Engineer: The target is an archaeal winged helix-turn-helix transcriptional regulator, possibly just one domain of it. Its sequence is: MSSFSGLPKFVTSSEVRRKLLGHLAKEAMTPTELASIEKKHISHVSRALAELKAQGLVEPVFAQSREKYYRATHHGLSLYQSVLNSPK

The binder is a nanobody, numbered sequentially along the chain, and starts as: QVQLQESGGGLVQAGGSLRLSCAASGSTSSIYSYGWYRQAPGKEREFVAGINILGNTNYADSVKGRFTISRDNDTVYLQMNSLKPEDTAVYYCAADLTLRIRPLRNLTYWGQGTQVTVSS

Modelled complex:
Amino acid sequence: MSSFSGLPKFVTSSEVRRKLLGHLAKEAMTPTELASIEKKHISHVSRALAELKAQGLVEPVFAQSREKYYRATHHGLSLYQSVLNSPK
Amino acid sequence: QVQLQESGGGLVQAGGSLRLSCAASGSTSSIYSYGWYRQAPGKEREFVAGINILGNTNYADSVKGRFTISRDNDTVYLQMNSLKPEDTAVYYCAADLTLRIRPLRNLTYWGQGTQVTVSS
């Protein structure tokens, strides 16, 4: 119930949030990689990641590497599939 | 932290079957995909089969139709049928924090390996 309240719009209303969630639903990526792919400043990507993280849609992944990867959470994966299956 | 322990390897005659198991422990809820890899002496480690938490699977061409990967919670299996001497290798279980079944990044955990030897 509450997991769908406003969250589809939160994602679809921002091209950056939607595209980042889409990339992270497929693979874990660093903010630098996401900025390169989307041709955005790292600050825009970091802000969008923080917004997505605050809603529990993405999370950092801590591995042996010093690089900070992000991935979609289970909730983020589920929401993204819902967004893909809905008319815009 | 994720730990992986393989079992089920051994010596088998050509045409025979083996079932490998991989038990994951630790932070297993963070695992998004599993894979089996193998390495024969003097060769590079190669992908055999993979499965992700969405149920998607992929197989190397050399094992399609003979090997089946499956998962039950934190245990992953590789059923190996119609074994050939060419299948002789150390088999490694791998766990990855991404859904990607293909070659892995720094987000991969590895088991210690289990020997499979197929005699003619």

Where does it sit?

Analyst: On a patch spanning the target's helices, strands and loops. Binder CDR1 meets target Arg71, His74 and Leu77, while CDR3 reaches acidic Glu27 and Glu33 and a surface formed by Ala28, Val61, Ala63 and Tyr69. Every structure and binding verdict here is a prediction from a modelled interface, not a measurement.

Engineer: The starting design is our running best. Its Leu99 packs on target Leu77, Arg105 forms salt bridges with Glu27 and Glu33 and both packs on and hydrogen-bonds to Tyr69, and Leu107 rests on Ala63 and Tyr69. Is the mutant with Leu99→Ile, Arg105→Gly and Leu107→Phe worse at binding?

Analyst: Yes, it is predicted to be worse. No reliable pose emerges, so new contacts can't be read. Losing the salt bridges may matter, but the three mutations can't be separated.

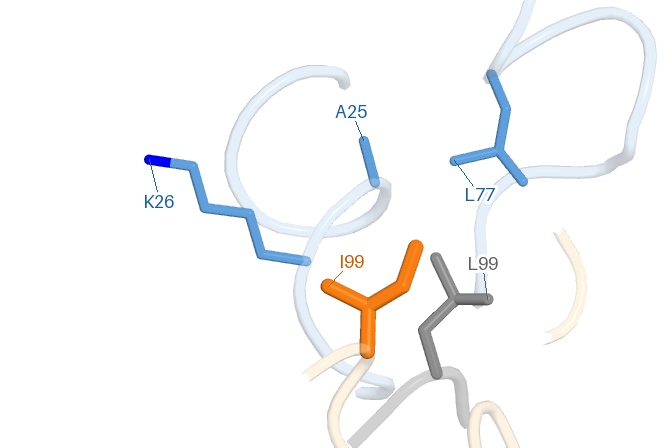
Binder Leu99→Ile near target Ala25, Lys26 and Leu77, with the old side chain gray, the new orange and target residues blue. Only one of the repeated predictions is pictured each time, with dashes for its possible hydrogen bonds; the text counts only contacts that most of the models share.

Engineer: Binder Tyr32 lies against target Arg71, His74 and Leu77, hydrogen-bonding to the backbone of Ala72 and His74. Leu97 touches Val61 and bonds through its backbone to Arg71, and Thr98 touches Ala28. Say what Tyr32→Gln, Leu97→Tyr and Thr98→Pro do to the interaction.

Analyst: They are predicted to loosen it, leaving the placement uncertain. Glutamine gives up an aromatic ring and proline restricts the loop, and either could contribute.

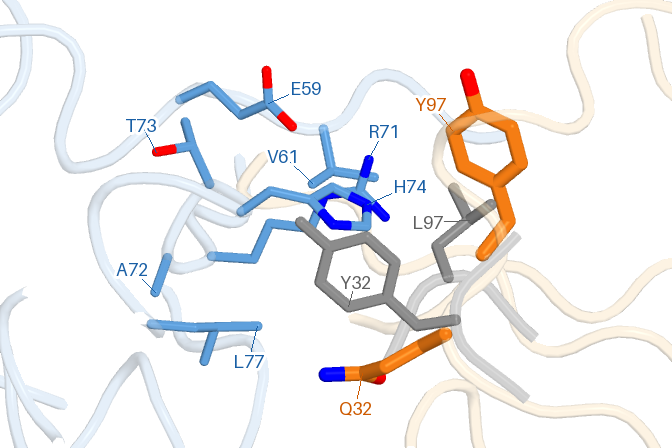
Tyr32→Gln and Leu97→Tyr on the earlier pose, near target Val61, Arg71, His74 and Leu77.

Engineer: Is Arg105→Gly alone, at the contact with target Glu27, Glu33 and Tyr69, likely to make the binder stickier?

Analyst: No, it is predicted to be less sticky, with no dependable pose. Glycine has no side chain to pair with the glutamates, and this version of the loop seems unable to compensate.

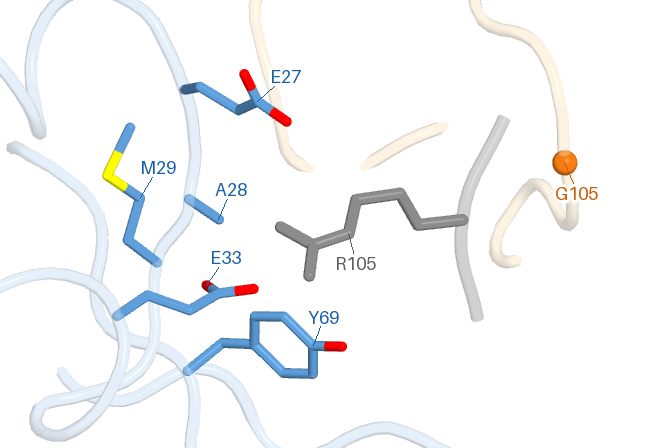
Arg105→Gly on the earlier pose, near target Glu27, Glu33 and Tyr69.

Engineer: Any binding penalty from Leu107→Val, where the leucine rests on target Ala63 and Tyr69?

Analyst: Yes, a predicted penalty, and the docking is unresolved. Valine is also hydrophobic, but may be too short to reach that surface.

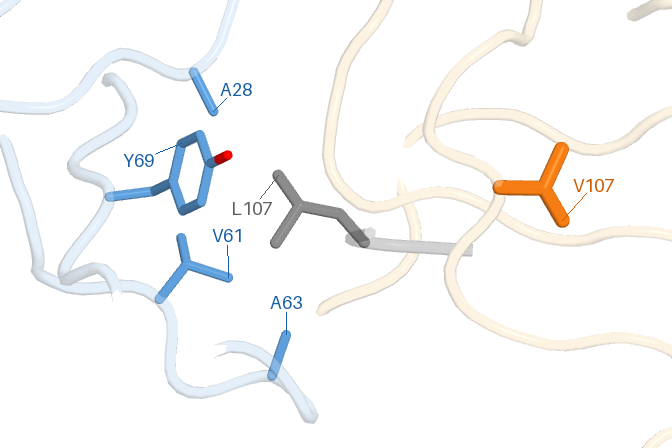
Leu107→Val on the earlier pose, near target Val61, Ala63 and Tyr69.

Engineer: Binder Tyr32 has its ring on target Arg71, His74 and Leu77 and its hydroxyl bonded to the backbone. Does Tyr32→Phe render the binder less effective?

Analyst: Yes, less effective in the prediction, with no firm placement. Only the hydroxyl is removed, so its hydrogen bonds may help hold this particular design in place.

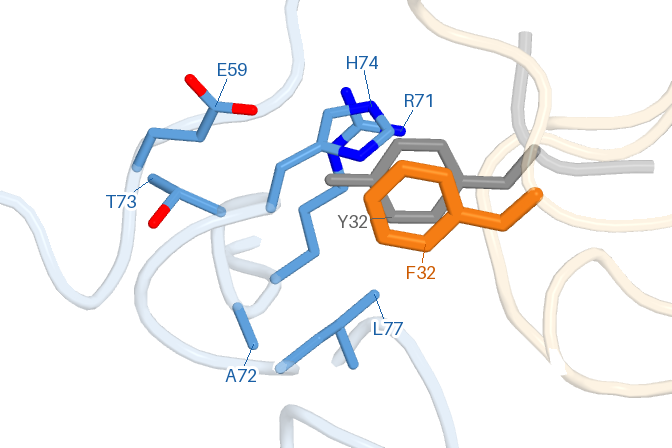
Tyr32→Phe near target Arg71, Ala72, His74 and Leu77.

Engineer: Take Thr98→Phe at target Ala28, Arg105→Glu at the glutamates and Tyr69, and Leu107→Tyr at Ala63 and Tyr69. Is that mutant worse than the running best?

Analyst: Yes, it is computed to be worse and lacks a trustworthy pose. A negative charge facing Glu27 and Glu33 could be repelled, though the added rings may also interfere.

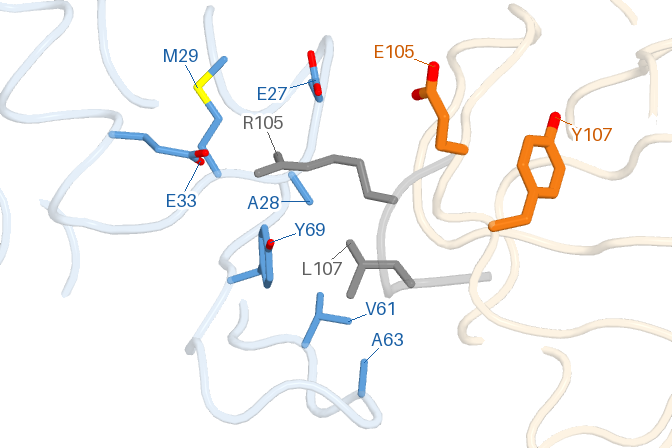
Arg105→Glu and Leu107→Tyr on the earlier pose, near target Glu27, Glu33, Ala63 and Tyr69.

Engineer: Say what Arg105→Gly and Leu107→Phe do as a pair, replacing the salt-bridging arginine and the leucine on target Ala63 and Tyr69.

Analyst: They loosen the modelled interaction, and no clear pose forms. In this loop, the larger hydrophobic side chain apparently doesn't make up for the missing arginine.

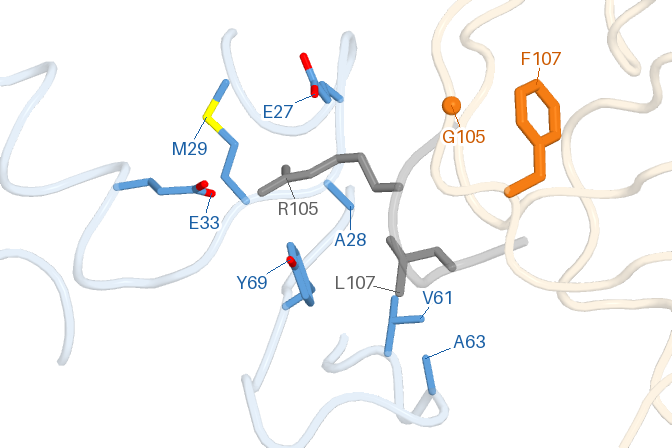
Arg105→Gly and Leu107→Phe on the earlier pose, near target Glu27, Glu33, Val61 and Tyr69.

Engineer: Are Leu99→Thr at target Leu77, Arg105→Leu at the glutamates, and Leu107→Phe at Ala63 and Tyr69 likely to make it stickier?

Analyst: No, it is expected to be less sticky, and its position is doubtful. Threonine offers Leu77 less nonpolar surface and leucine can't form salt bridges, but neither effect is isolated.

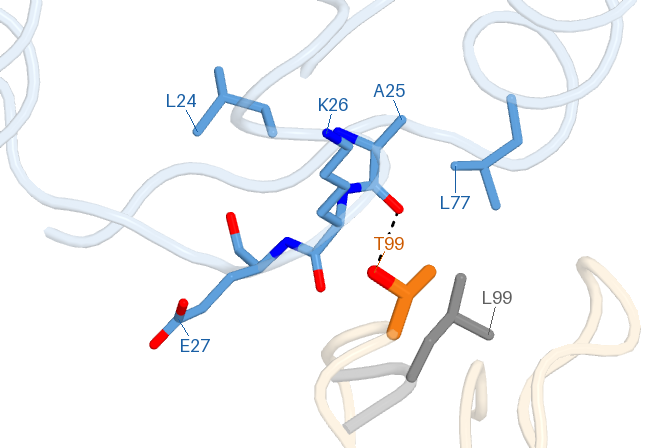
Leu99→Thr near target Ala25, Lys26 and Leu77.

Engineer: Binder Ser30 bonds through its backbone to target Arg71, Asn106 grazes Ala63, Gln64 and Ser65, and Leu107 sits on Ala63 and Tyr69. Any penalty from Ser30→Val, Asn106→Gly and Leu107→Met?

Analyst: Yes, a computed penalty, without a settled pose. Glycine and methionine might make CDR3 too flexible, but the contacts don't single out a cause.

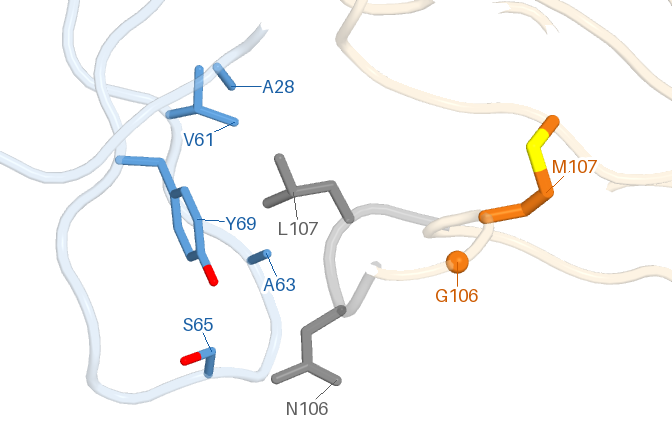
Leu107→Met and Asn106→Gly on the earlier pose, near target Ala63, Ser65 and Tyr69.

Engineer: Does Asn106→Tyr by itself, at that light contact with target Ala63, Gln64 and Ser65, render the binder less effective?

Analyst: Yes, it is predicted to be less effective and can't be placed with confidence. So light a contact explains little, though a bulky ring might disturb the loop.

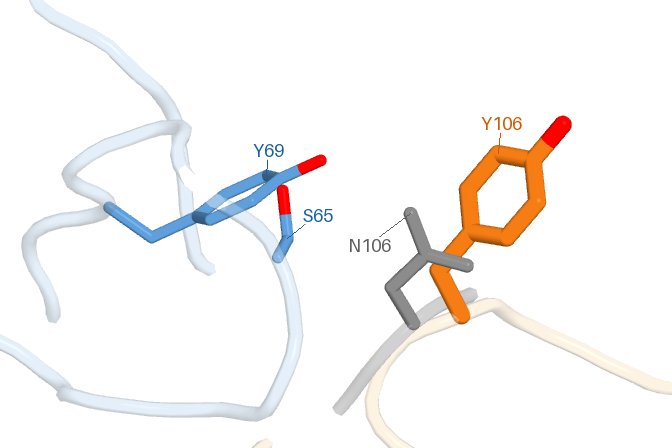
Asn106→Tyr on the earlier pose, near target Ser65 and Tyr69.

Engineer: In CDR2, Ile53 brushes target His74. Binder Leu97 meets Val61 and Arg71, and Arg100 packs against Glu27 and forms a salt bridge with it. Is the mutant with Ile53→Met, Leu97→Phe and Arg100→Trp worse?

Analyst: Yes, it is modelled as worse, with an uncertain pose. Tryptophan can't replace the charge pair, and phenylalanine might crowd Val61, though the blame can't be divided.

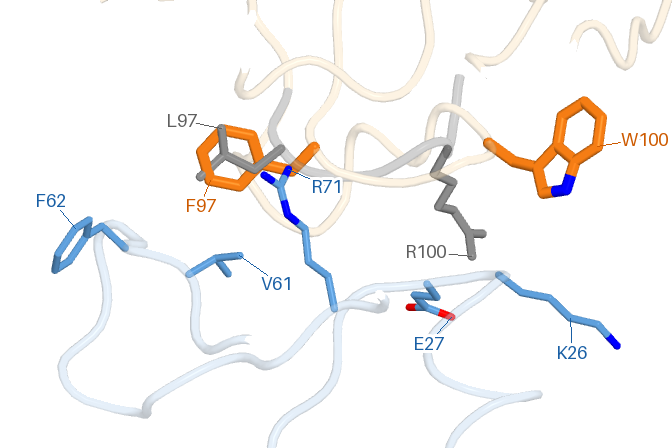
Leu97→Phe and Arg100→Trp near target Glu27, Val61 and Arg71.

Engineer: Say what happens with Ser30→Gln at the backbone bond to target Arg71, Arg105→His at the glutamates, and Leu107→Met at Ala63 and Tyr69.

Analyst: The predicted interaction loosens, and no convincing pose remains. Histidine is shorter than arginine and mostly neutral, so lost salt bridges are one possible cause.

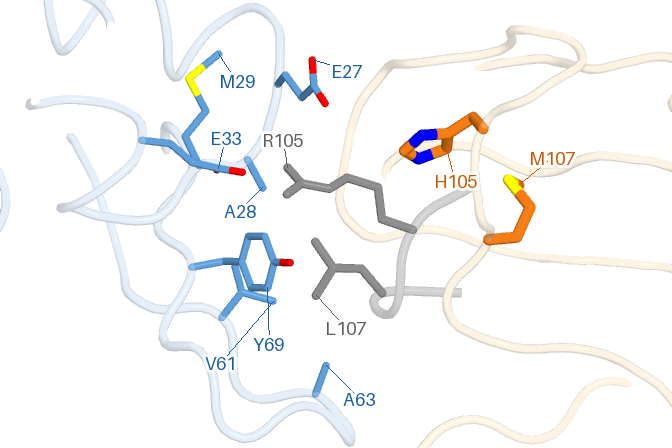
Arg105→His and Leu107→Met on the earlier pose, near target Glu27, Glu33, Ala63 and Tyr69.

Engineer: Are Ile53→Thr beside target His74, Thr98→Phe at Ala28, and Arg105→Met at the glutamates and Tyr69 likely to make it stickier?

Analyst: No, the prediction is less sticky, with the docking in doubt. Methionine is long but uncharged, and a ring may not fit against Ala28. Neither explanation is tested alone.

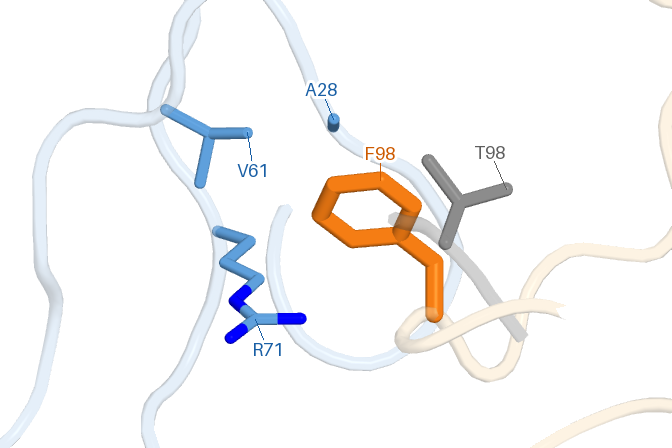
Thr98→Phe near target Ala28, Val61 and Arg71.

Engineer: Binder Asp96 has no lasting target contact, Thr98 packs on Ala28, and Leu107 on Ala63 and Tyr69. Any penalty from Asp96→Thr, Thr98→Gly and Leu107→Phe?

Analyst: None; it's a predicted bonus, and this mutant becomes the running best. Thr96 still makes no steady contact, Gly98 skims target Ala25, Lys26 and Glu27, and Phe107 packs on Val61, Phe62 and Tyr69. Binder Leu99 gains backbone-to-backbone hydrogen bonds with Ala25 and Lys26, and the Ser29 backbone bonds to His74, while Arg105 loses its hold on Tyr69.

Glycine may let the loop settle against the target's backbone while phenylalanine covers the hydrophobic surface, but the credit belongs to the set.

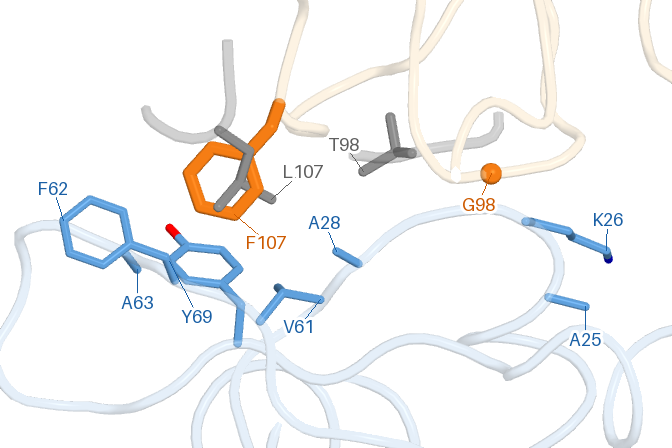
Leu107→Phe and Thr98→Gly near target Ala25, Lys26, Val61, Phe62 and Tyr69.

Engineer: In that design, Leu99 has those backbone bonds and packs on target Ala25 and Leu77. Arg105 has a salt bridge with Glu33 and a backbone bond to Glu27. Do Leu99→Ile and Arg105→Gly render it less effective?

Analyst: No, more effective by prediction, so both carry forward into the running best. Ile99 keeps the packing and the Ala25 bond, though not the Lys26 bond, and Gly105 only grazes Glu27. Binder Ile53 now packs on Leu77, and Asn106 on Tyr69. Binder Leu104 loses a backbone bond to Glu27, but Arg100 no longer sits close to the like charge of Lys26.

This design differs from the very first mutant only by Asp96→Thr and Thr98→Gly. That pair probably reseats the loop so that it no longer depends on Arg105.

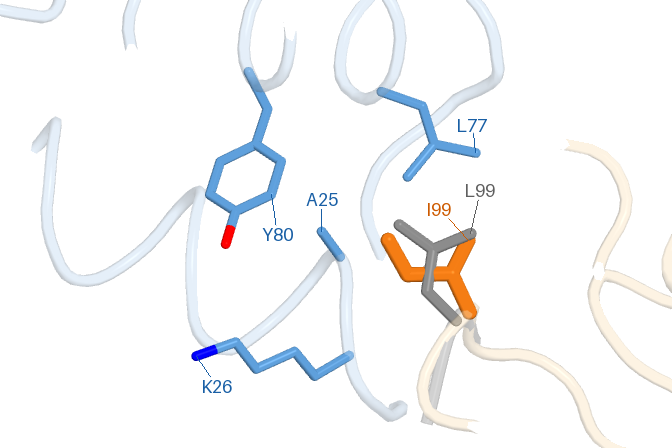
Leu99→Ile near target Ala25, Lys26, Leu77 and Tyr80.

Engineer: Binder Tyr32 still packs on target Arg71, His74 and Leu77 and bonds to the backbone of Ala72 and His74. Is a Tyr32→Phe mutant of this design worse than the running best?

Analyst: No, it is predicted to be far better, and it becomes the running best. Phe32 keeps the ring packing without the hydroxyl's bonds. Binder Leu97 now packs on Arg71, and Asn106 trades a hydrogen bond to the Ala28 backbone for one to Glu33.

The same mutation hurts the starting design in the predictions, so context matters. With CDR3 reseated, shedding the hydroxyl may let the interface settle more snugly, though the contacts don't fully explain so large a gain.

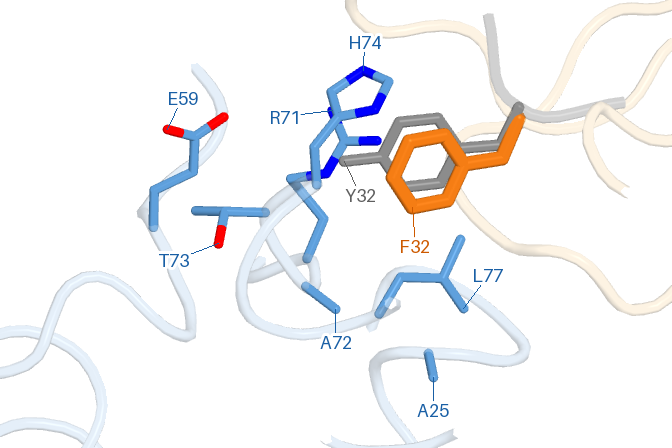
Tyr32→Phe near target Arg71, Ala72, His74 and Leu77.

Engineer: Which design is best overall?

Analyst: That last one, carrying Tyr32→Phe, Asp96→Thr, Thr98→Gly, Leu99→Ile, Arg105→Gly and Leu107→Phe. It has a confidently modelled interface and is predicted to bind far better than the start. Its sequence is: QVQLQESGGGLVQAGGSLRLSCAASGSTSSIFSYGWYRQAPGKEREFVAGINILGNTNYADSVKGRFTISRDNDTVYLQMNSLKPEDTAVYYCAATLGIRIRPLGNFTYWGQGTQVTVSS

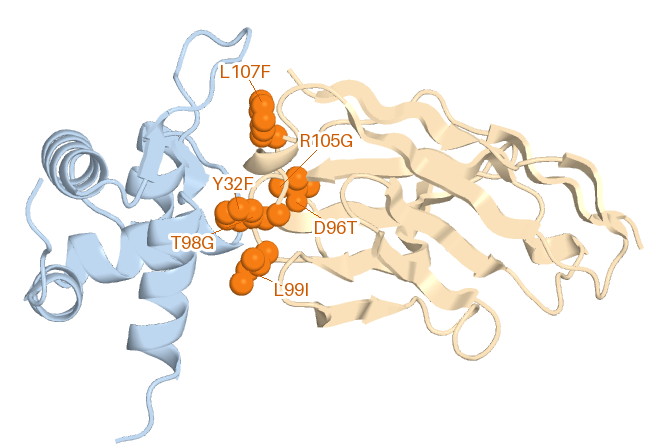
The final complex, with the target pale blue, the binder pale orange and side chains that differ from the start as orange spheres.

Engineer: So what does this target want from a binder?

Analyst: The predictions favor aromatic rings at binder position 32, against target Arg71, His74 and Leu77, and at 107, across Ala28, Val61, Ala63 and Tyr69. Aliphatic side chains supply further packing: binder Leu97 on Val61 and Arg71, Ile53 and Ile99 on Leu77, and Leu54 on Gln81.

They also favor a CDR3 lying close enough for the backbone at 99 and 100 to bond with target Ala25 and Lys26, an arrangement that accompanies Thr96 and Gly98. Binder Arg100 supplies a positive charge for Glu27, Asn106 a hydrogen bond for Glu33, and the backbone at 29, 30 and 97 holds His74 and Arg71.

In the starting loop, they argue against valine at 107 and tyrosine at 106 and, less firmly because other mutations come along, against bulk at 97 and 98 or an acid at 105. Avoid removing Arg105 or the Tyr32 hydroxyl on its own from that design: both losses are favored only once CDR3 has been reshaped.